The target is a DUF551 domain-containing protein from Acinetobacter towneri, and the sequence used here may be just one domain of it. The binder is a nanobody, numbered sequentially along its chain rather than by an antibody scheme.

Target sequence: MTDIHKEIDSLKAKSGYSGKPQQWQYGFDLACRELDKSKTVQGWISVDDNLPETEPNTVGVVCVVVCSLGNVYRARYTHDVDVGVDTKYWSEFAVNYNGKEYEHYEINAKITHWMPLPEPPTKECG

Starting nanobody: QVQLQESGGGLVQAGGSLRLSCAASGTIVSGNRMGWYRQAPGKERELVAGIYPKGITGYADSVKGRFTISRDNAKNTVYLQMNSLKPEDTAVYYCAVRLIIDDEDLYLYYYWGQGTQVTVSS

Structure prediction before any mutation:
């Protein structure tokens, strides 16, 4: 249970929710659903609490991460299973091409939090 | 696009040692899974040793304690030190790098060297 749900319950109690007209209650409930959706989509997950699920020996799972230095960027959570190896680690999103050759560096900073990559915004007007 | 060049193979008597090198084009050794594979005649290619980000290494049971994989990130090179060689180690040894390519979708792609022959005589 997230802190937002406890906060919503507290606001219901303080506002006198049960004594309000149905239209007020509906508006309140709708606002709470939108807050819950927003927090769930944008909430940071500590690596100490949970890590992304990923299939072994695949591209892994692309996430938005934050490191101990405060930088925010895309990274992949990778699971490699080979002879004598079963290891999971954060990697740069993909190999980078610098105009002459490929580059891909080890992530040295400690990743502290992650969240799923958000869905791109919709740009259509119809 | 990626070039991997193995060197250091040859003929050696049982009990001897060889050091294989794999020089990579581009700065790709530190951040990617690198591996040494071998293929003997009539056999499938097998992973012998791998090195992963953060210096994690792994070995096939048949070579544990005798082979050591390492890397020099400044030289963009991976090594395989092979000690106490046995005739059953005879094979073509390949270096490979696994890259994550972003081309419309993300996918794994392996680049392979041309291989270097290791022959261990009894």
């Amino acid at each position: 249970m997230t802190d937002i749900h406890k906060e919503i319950d507290s606001l219901k109690a303080k506002s006198g929710y049960s004594g309000k007209p149905q239209q007020w209650q509906y508006g309140f409930d709708l606002a709470c659903r939108e807050l819950d959706k927003s927090k769930t989509v944008q909430g940071w997950i500590s690596v100490d609490d949970n890590l992304p699920e990923t299939e072994p020996n695949t591209v892994g799972v692309v996430c938005v991460v934050v490191c101990s230095l405060g930088n925010v960027y895309r990274a992949r959570y990778t699971h490699d299973v080979d002879v004598g190896v079963d290891t999971k680690y954060w990697s740069e999103f993909a190999v980078n091409y610098n105009g002459k050759e490929y580059e891909h560096y080890e992530i040295n900073a400690k990743i502290t939090h992650w969240m799923p990559l958000p869905e791109p915004p919709t740009k259509e007007c119809g | 696009q990626v070039q991997l060049q193995e060197s250091g193979g040859g003929l050696v008597q049982a009990g001897g040692s060889l050091r294989l090198s794999c020089a990579a084009s581009g700065t790709i050794v530190s951040g990617n899974r690198m591996g040494w594979y071998r293929q003997a005649p009539g056999k499938e290619r097998e992973l012998v040793a791998g090195i992963y980000p953060k210096g994690i290494t792994g070995y096939a049971d048949s070579v544990k304690g005798r082979f050591t994989i390492s890397r020099d990130n400044a030289k963009n090179t991976v090594y395989l030190q092979m000690n106490s060689l046995k005739p059953e180690d005879t094979a073509v040894y390949y270096c490979a790098v696994r890259l994550i390519i972003d081309d419309e979708d993300l996918y794994l792609y392996y680049y392979w060297g041309q291989g270097t022959q290791v022959t261990v005589s009894s």

The site is a patch of strands and adjoining loops. It includes the target's acidic D80 and D82, aromatic Y89, a loop bearing T58 and V59, and the stretch from K100 to E106. All the structures and binding outcomes here are computer predictions, not measurements.

Each candidate adds mutations to the template, the best binder so far, and is compared with it.

What happens to affinity for the target when I28→T and Y52→N are introduced into the binder?

Prediction: Affinity falls sharply. In the template, CDR1's I28 rests against target Y102 and E103, while CDR2's Y52 covers target D80, D82 and V85 and hydrogen-bonds to D82. Asparagine may be too small to cover that surface, but the candidate has no reliable pose in which to check.

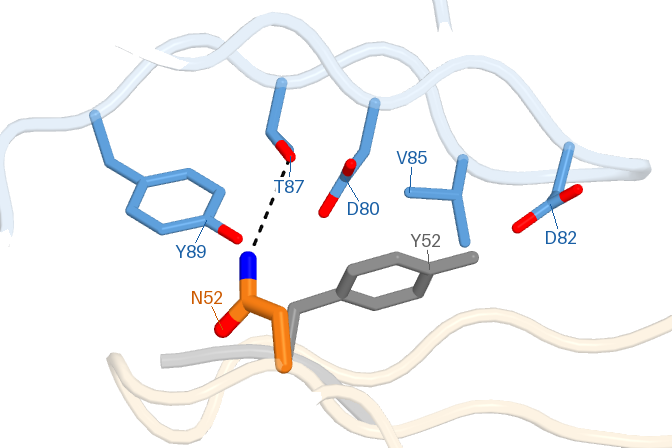
Y52→N near target D80, D82 and V85, with the old side chain gray, the new one orange and target residues blue. Here and below, any dashes link polar atoms that lie close in one sampled model; the text counts only contacts that most of the models share.

Would you expect R33→N, I100→Y and L108→F to help this binder engage the target?

Prediction: No, they should greatly hinder engagement. Again the model finds no convincing arrangement. Asparagine cannot replace R33's salt bridge to target D82, and aromatic rings may crowd the area around target V59, where CDR3's I100 and L108 sit. Any of the three could be responsible.

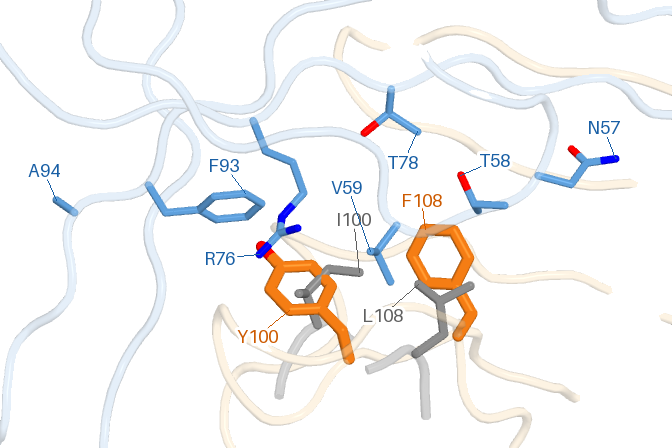
I100→Y and L108→F near target T58, V59, R76 and A94.

S30→A and K54→P: keep or toss, binding-wise?

Prediction: Keep; binding improves. CDR1's position 30 only grazes the target before and after. In CDR2, proline gives up K54's salt bridge to target E106 and its hydrogen bond to the backbone of target I107. The binder shifts, however, and its I100 gains packing on target Y102 and H104, plus a backbone hydrogen bond with Y102. That new seating may outweigh the losses. This candidate becomes the template.

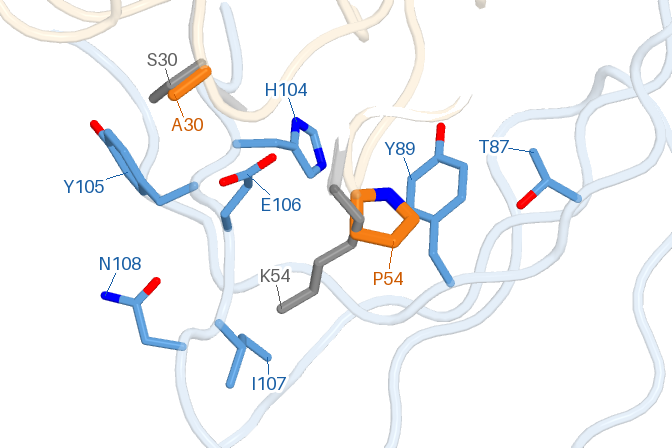
K54→P and S30→A near target Y89, H104 and E106.

Do I100→V and L108→V hurt the binder's binding?

Prediction: Yes, they hurt binding. Both mutations shorten hydrophobic CDR3 side chains. V100 still reaches target V59 and R76 but leaves Y102 and H104, and V108 holds target V59 but loses T58. The pose moves, and binder D102 loses its backbone bond to target K100. The pair seems to unseat the loop.

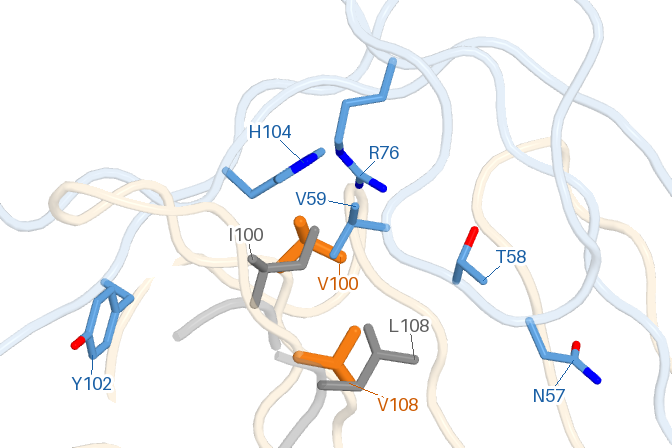
I100→V and L108→V near target T58, V59, R76 and Y102.

Can you assess whether A30→S, R33→K and D102→E damage binding to the target?

Prediction: They don't; binding improves. The restored serine barely meets target E106, and K33 preserves the salt bridge to target D82. In CDR3, the longer E102 keeps the backbone bond to target K100 and hydrogen-bonds to target Y102, where aspartate only packed. Binder I28 also gains a backbone bond to target E103, though some contacts elsewhere disappear. No single mutation can take the credit, and all three enter the template.

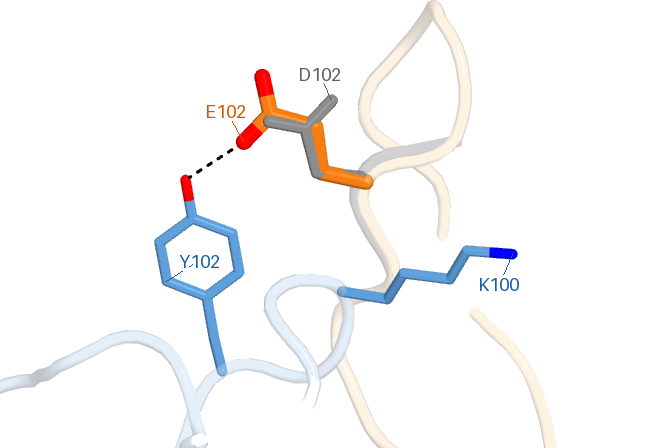
D102→E beside target K100 and Y102.

What happens to affinity when L99→K and I101→L are introduced into CDR3?

Prediction: Affinity rises. Like the leucine before it, K99 lies against target E101, but it adds a salt bridge to target E103 and a hydrogen bond to the backbone of target Y102. L101 packs on target E101 just as isoleucine did. A positive charge between two glutamates is the likeliest source of the gain, though it is not tested alone. Both mutations are carried forward.

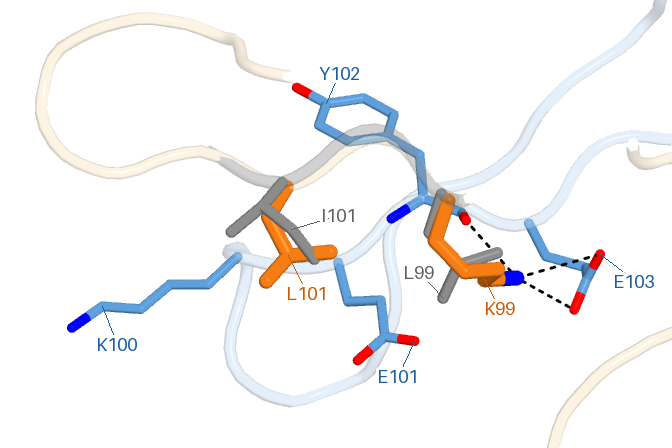
L99→K and I101→L beside target E101, Y102 and E103.

Would you expect S30→D and P54→A to help the binder engage the target?

Prediction: No, they should hinder engagement. In the current template, S30 packs on target E106 and P54 on target Y89. Both contacts go, as do those of binder T27 and I28 with target E103. Aspartate may be repelled by E106, and alanine lacks the ring that lay against Y89.

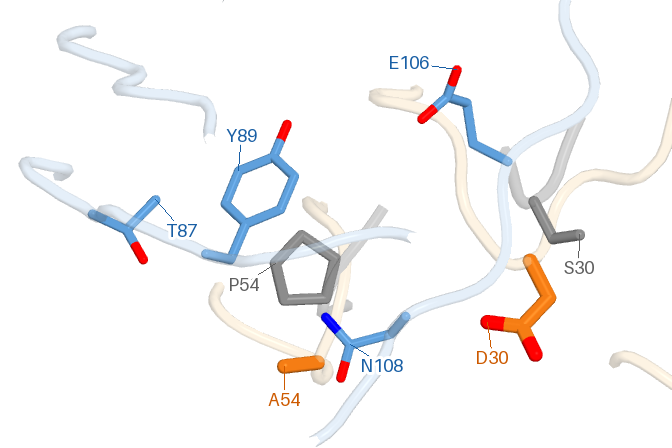
P54→A and S30→D near target Y89, E106 and N108.

G31→W and P53→I: keep or toss for binding?

Prediction: Toss; binding worsens. In CDR2, I53 retains proline's contact with target Y89 and adds S91, H104 and E106. Yet the bulky W31 only brushes target H104, and binder I28 loses its backbone bond to target E103. Disturbing CDR1 may cost more than the extra packing returns.

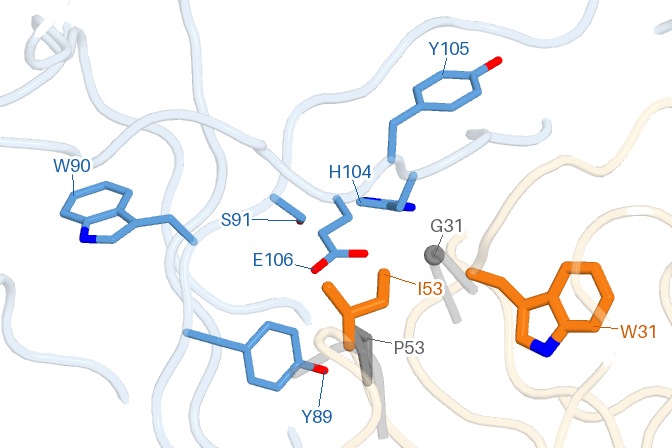
P53→I and G31→W near target Y89, S91, H104 and E106.

Do Y52→S, P54→W and Y59→Q, all in CDR2, hurt binding?

Prediction: Yes, they hurt it badly. Serine keeps none of Y52's contacts with target D80, D82, V85 and T87, and position 59 remains peripheral. W54 spreads across target Y89, S91, I107 and N108, but the pose shifts and binder T27 and I28 let go of target E103. The large new ring apparently cannot offset these losses.

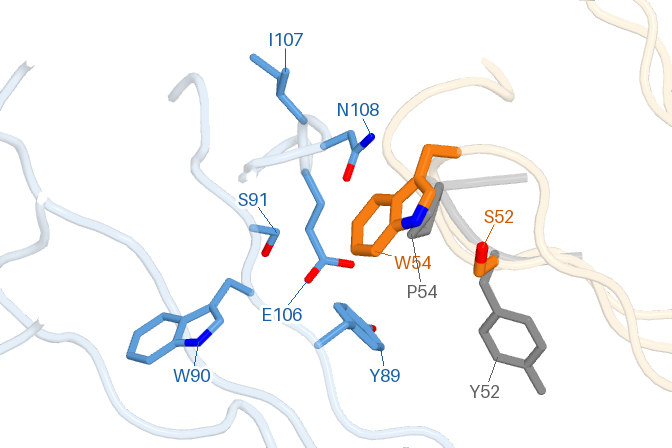
P54→W and Y52→S near target Y89, S91, I107 and N108, with the old binder laid onto the new pose.

How would you assess Y59→F and I100→V: do they damage binding?

Prediction: They don't; binding is stable. Either ring at binder position 59 just skims target V83. V100 loses target V59 and R76 but keeps Y102, H104 and the backbone bond. The earlier setback with this valine may therefore reflect L108→V or the older template. With no clear gain, the template stays.

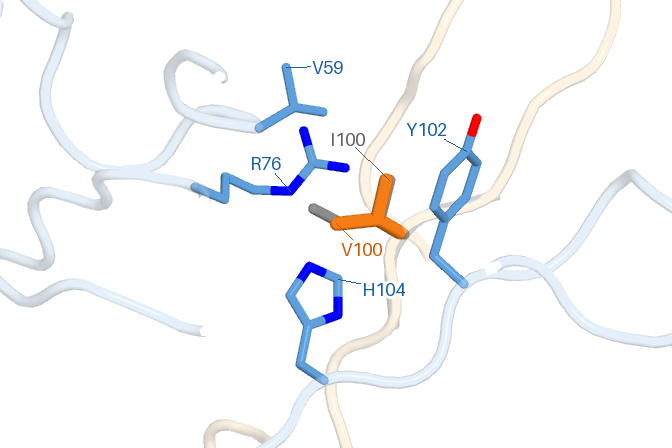
I100→V among target V59, R76, Y102 and H104.

What happens to affinity when Y52→M and G58→L are introduced into CDR2?

Prediction: Affinity holds steady. Methionine gives up the hydrogen bond to target D82 but packs on D80, T87 and Y89. L58 covers target D82 and V85, which glycine hardly reached. Together they seem to replace the surface that tyrosine supplied, suggesting that coverage matters more here than the hydroxyl. Neither is adopted.

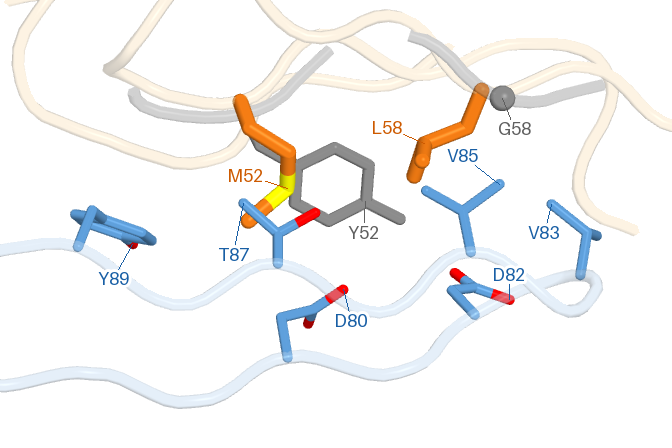
Y52→M and G58→L near target D80, D82, V85 and T87.

Would you expect T27→V, Y59→R and Y107→N to help engagement?

Prediction: No, they should hinder it severely. Valine resembles threonine in shape but has no hydroxyl, and the hydrogen bond from CDR1 to target E103 at this position is lost. Binder R71 also loses its salt bridge to target E106. Positions 59 and 107 of the binder hardly meet the target before or after, so T27→V is the visible suspect, although contacts alone may not explain so large a drop.

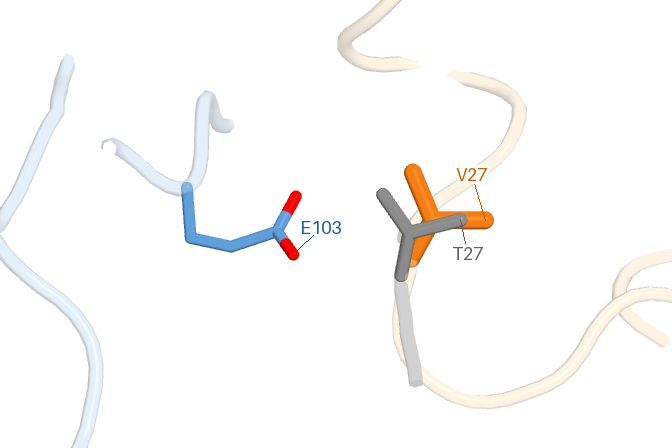
T27→V beside target E103.

P53→F and L108→N: keep or toss, as far as binding goes?

Prediction: Toss; binding worsens greatly. F53 keeps target Y89 and adds E106. N108 trades leucine's packing on target T58 and V59 for a hydrogen bond to the backbone of target N57. That bond may be a poor exchange for hydrophobic cover, and losing proline may also loosen CDR2.

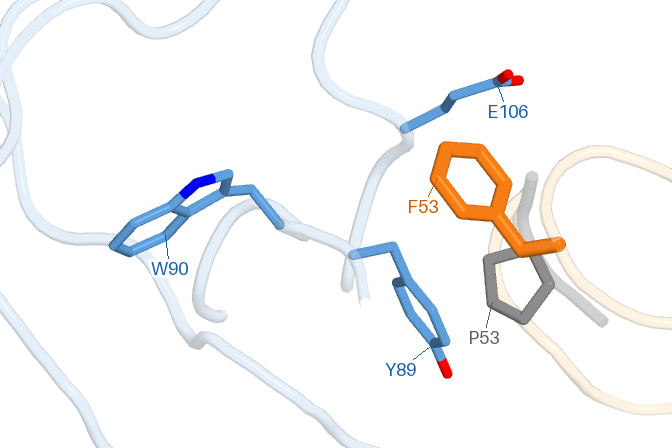
P53→F near target Y89, W90 and E106.

Do Y52→I, P54→L and I100→A hurt binding?

Prediction: Yes, substantially. I52 packs on target V85, T87 and Y89 but abandons D80 and D82, while L54 only grazes Y89. A100 keeps target V59 and the backbone bond to Y102, but no longer packs on R76, Y102 or H104. Thinner packing in both CDR2 and CDR3 is a plausible cause.

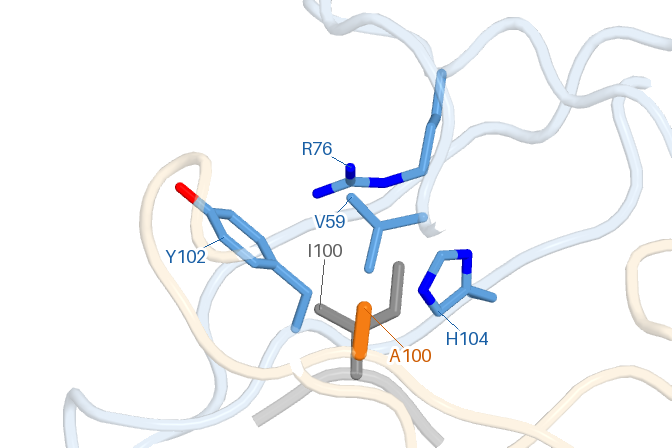
I100→A among target V59, R76, Y102 and H104.

Can you judge whether S30→D, P53→S and Y111→H damage binding?

Prediction: They do; binding suffers heavily. D30 loses its packing on target E106, again perhaps through charge repulsion. S53 still meets target Y89, but in CDR3, H111 loses tyrosine's hydrogen bond to target E101. The pose shifts, and binder T27 and I28 part from target E103.

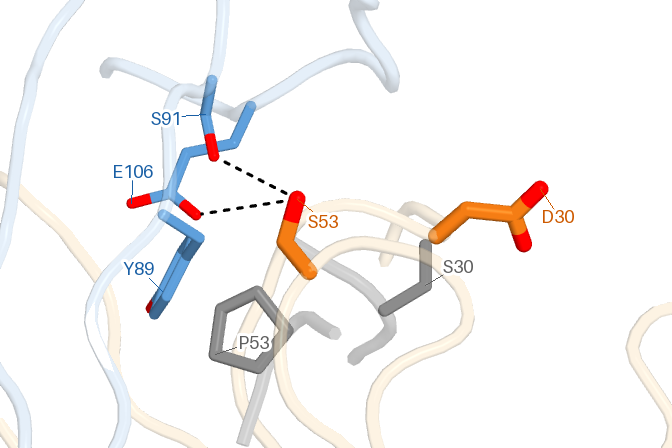
P53→S and S30→D near target Y89, S91 and E106.

What happens to affinity when I28→T and I56→T are introduced?

Prediction: Affinity is essentially unchanged. T28 keeps the backbone bond to target E103 and swaps packing on E103 and Y105 for a side-chain hydrogen bond to E103. In CDR2, T56 retains target T87 and adds V85. This makes Y52→N the stronger suspect in the first candidate, although the template was different then. The current template stays.

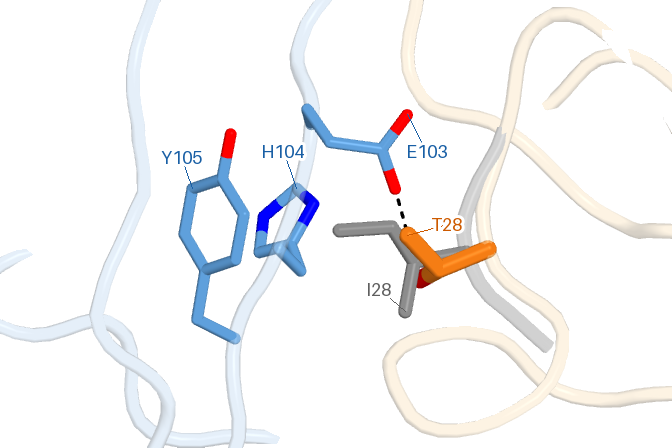
I28→T beside target E103, H104 and Y105.

Would you expect G31→P and L101→I to help the binder engage the target?

Prediction: No, they should strongly hinder engagement. P31 only brushes target H104, and I101 packs on target E101 as leucine does. The visible change is that binder T27 and I28 lose target E103. Proline may forbid a CDR1 backbone shape that glycine allows, though the isoleucine could contribute.

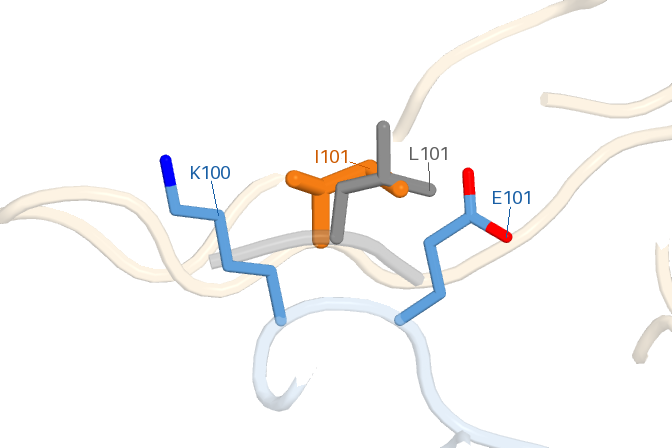
L101→I beside target K100 and E101.

S30→G, L106→Y and Y107→F: keep or toss, binding-wise?

Prediction: Toss; binding worsens. G30 loses serine's packing on target E106. In CDR3, Y106 meets target V59 and Y102 as leucine did, and F107 stays at the margin. Glycine may make CDR1 too flexible, but these small contact changes do not settle the cause.

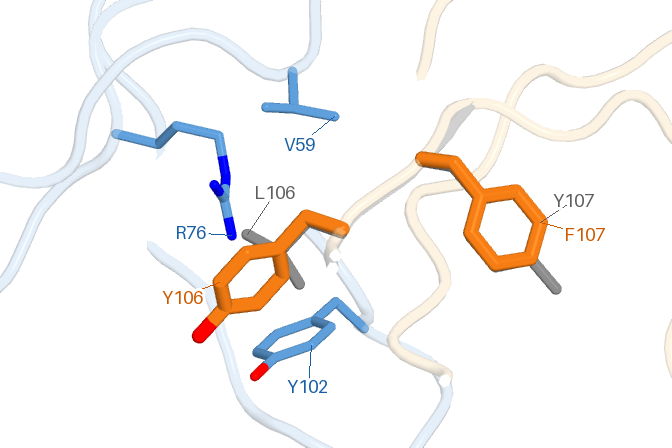
L106→Y and Y107→F near target V59, R76 and Y102.

The best design overall is the template formed when L99→K and I101→L were added. It differs from the start by R33→K, K54→P, L99→K, I101→L and D102→E. It is predicted to bind far better, with an interface modelled confidently.

Final nanobody: QVQLQESGGGLVQAGGSLRLSCAASGTIVSGNKMGWYRQAPGKERELVAGIYPPGITGYADSVKGRFTISRDNAKNTVYLQMNSLKPEDTAVYYCAVRKILEDEDLYLYYYWGQGTQVTVSS

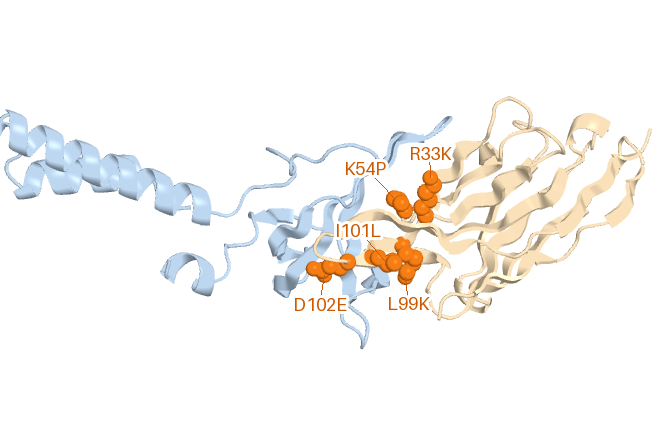
The whole final complex, with the target pale blue, the binder pale orange and side chains that differ from the start as orange spheres.

The predictions favor a binder that meets this target's acidic residues with positive charges and hydrogen-bond donors. Binder K33 pairs with target D82, R98 with D80, and K99 with E103. The binder's T27 hydroxyl and position 28 backbone also hold target E103, and every candidate that loses those bonds fares worse. Binder Y111 bonds to target E101, while binder I100 and E102 make backbone bonds with target Y102 and K100.

They also favor well-fitted packing. Binder position 100 suits isoleucine or, in the final template, valine, and L108 covers target T58 and V59. Position 52 suits tyrosine, or methionine accompanied by L58, over the target surface from D80 to T87. Prolines at binder positions 53 and 54 rest on target Y89, and threonine is tolerated at 28 and 56.

The predictions argue against aspartate at binder position 30, replacing G31 or either of those prolines, short side chains at 52, and giving up leucine at 108. These mutations all come in combinations, so each warning is an inference. Across the candidates, extra contacts from a bulkier side chain do not improve predicted binding when the established ones are lost.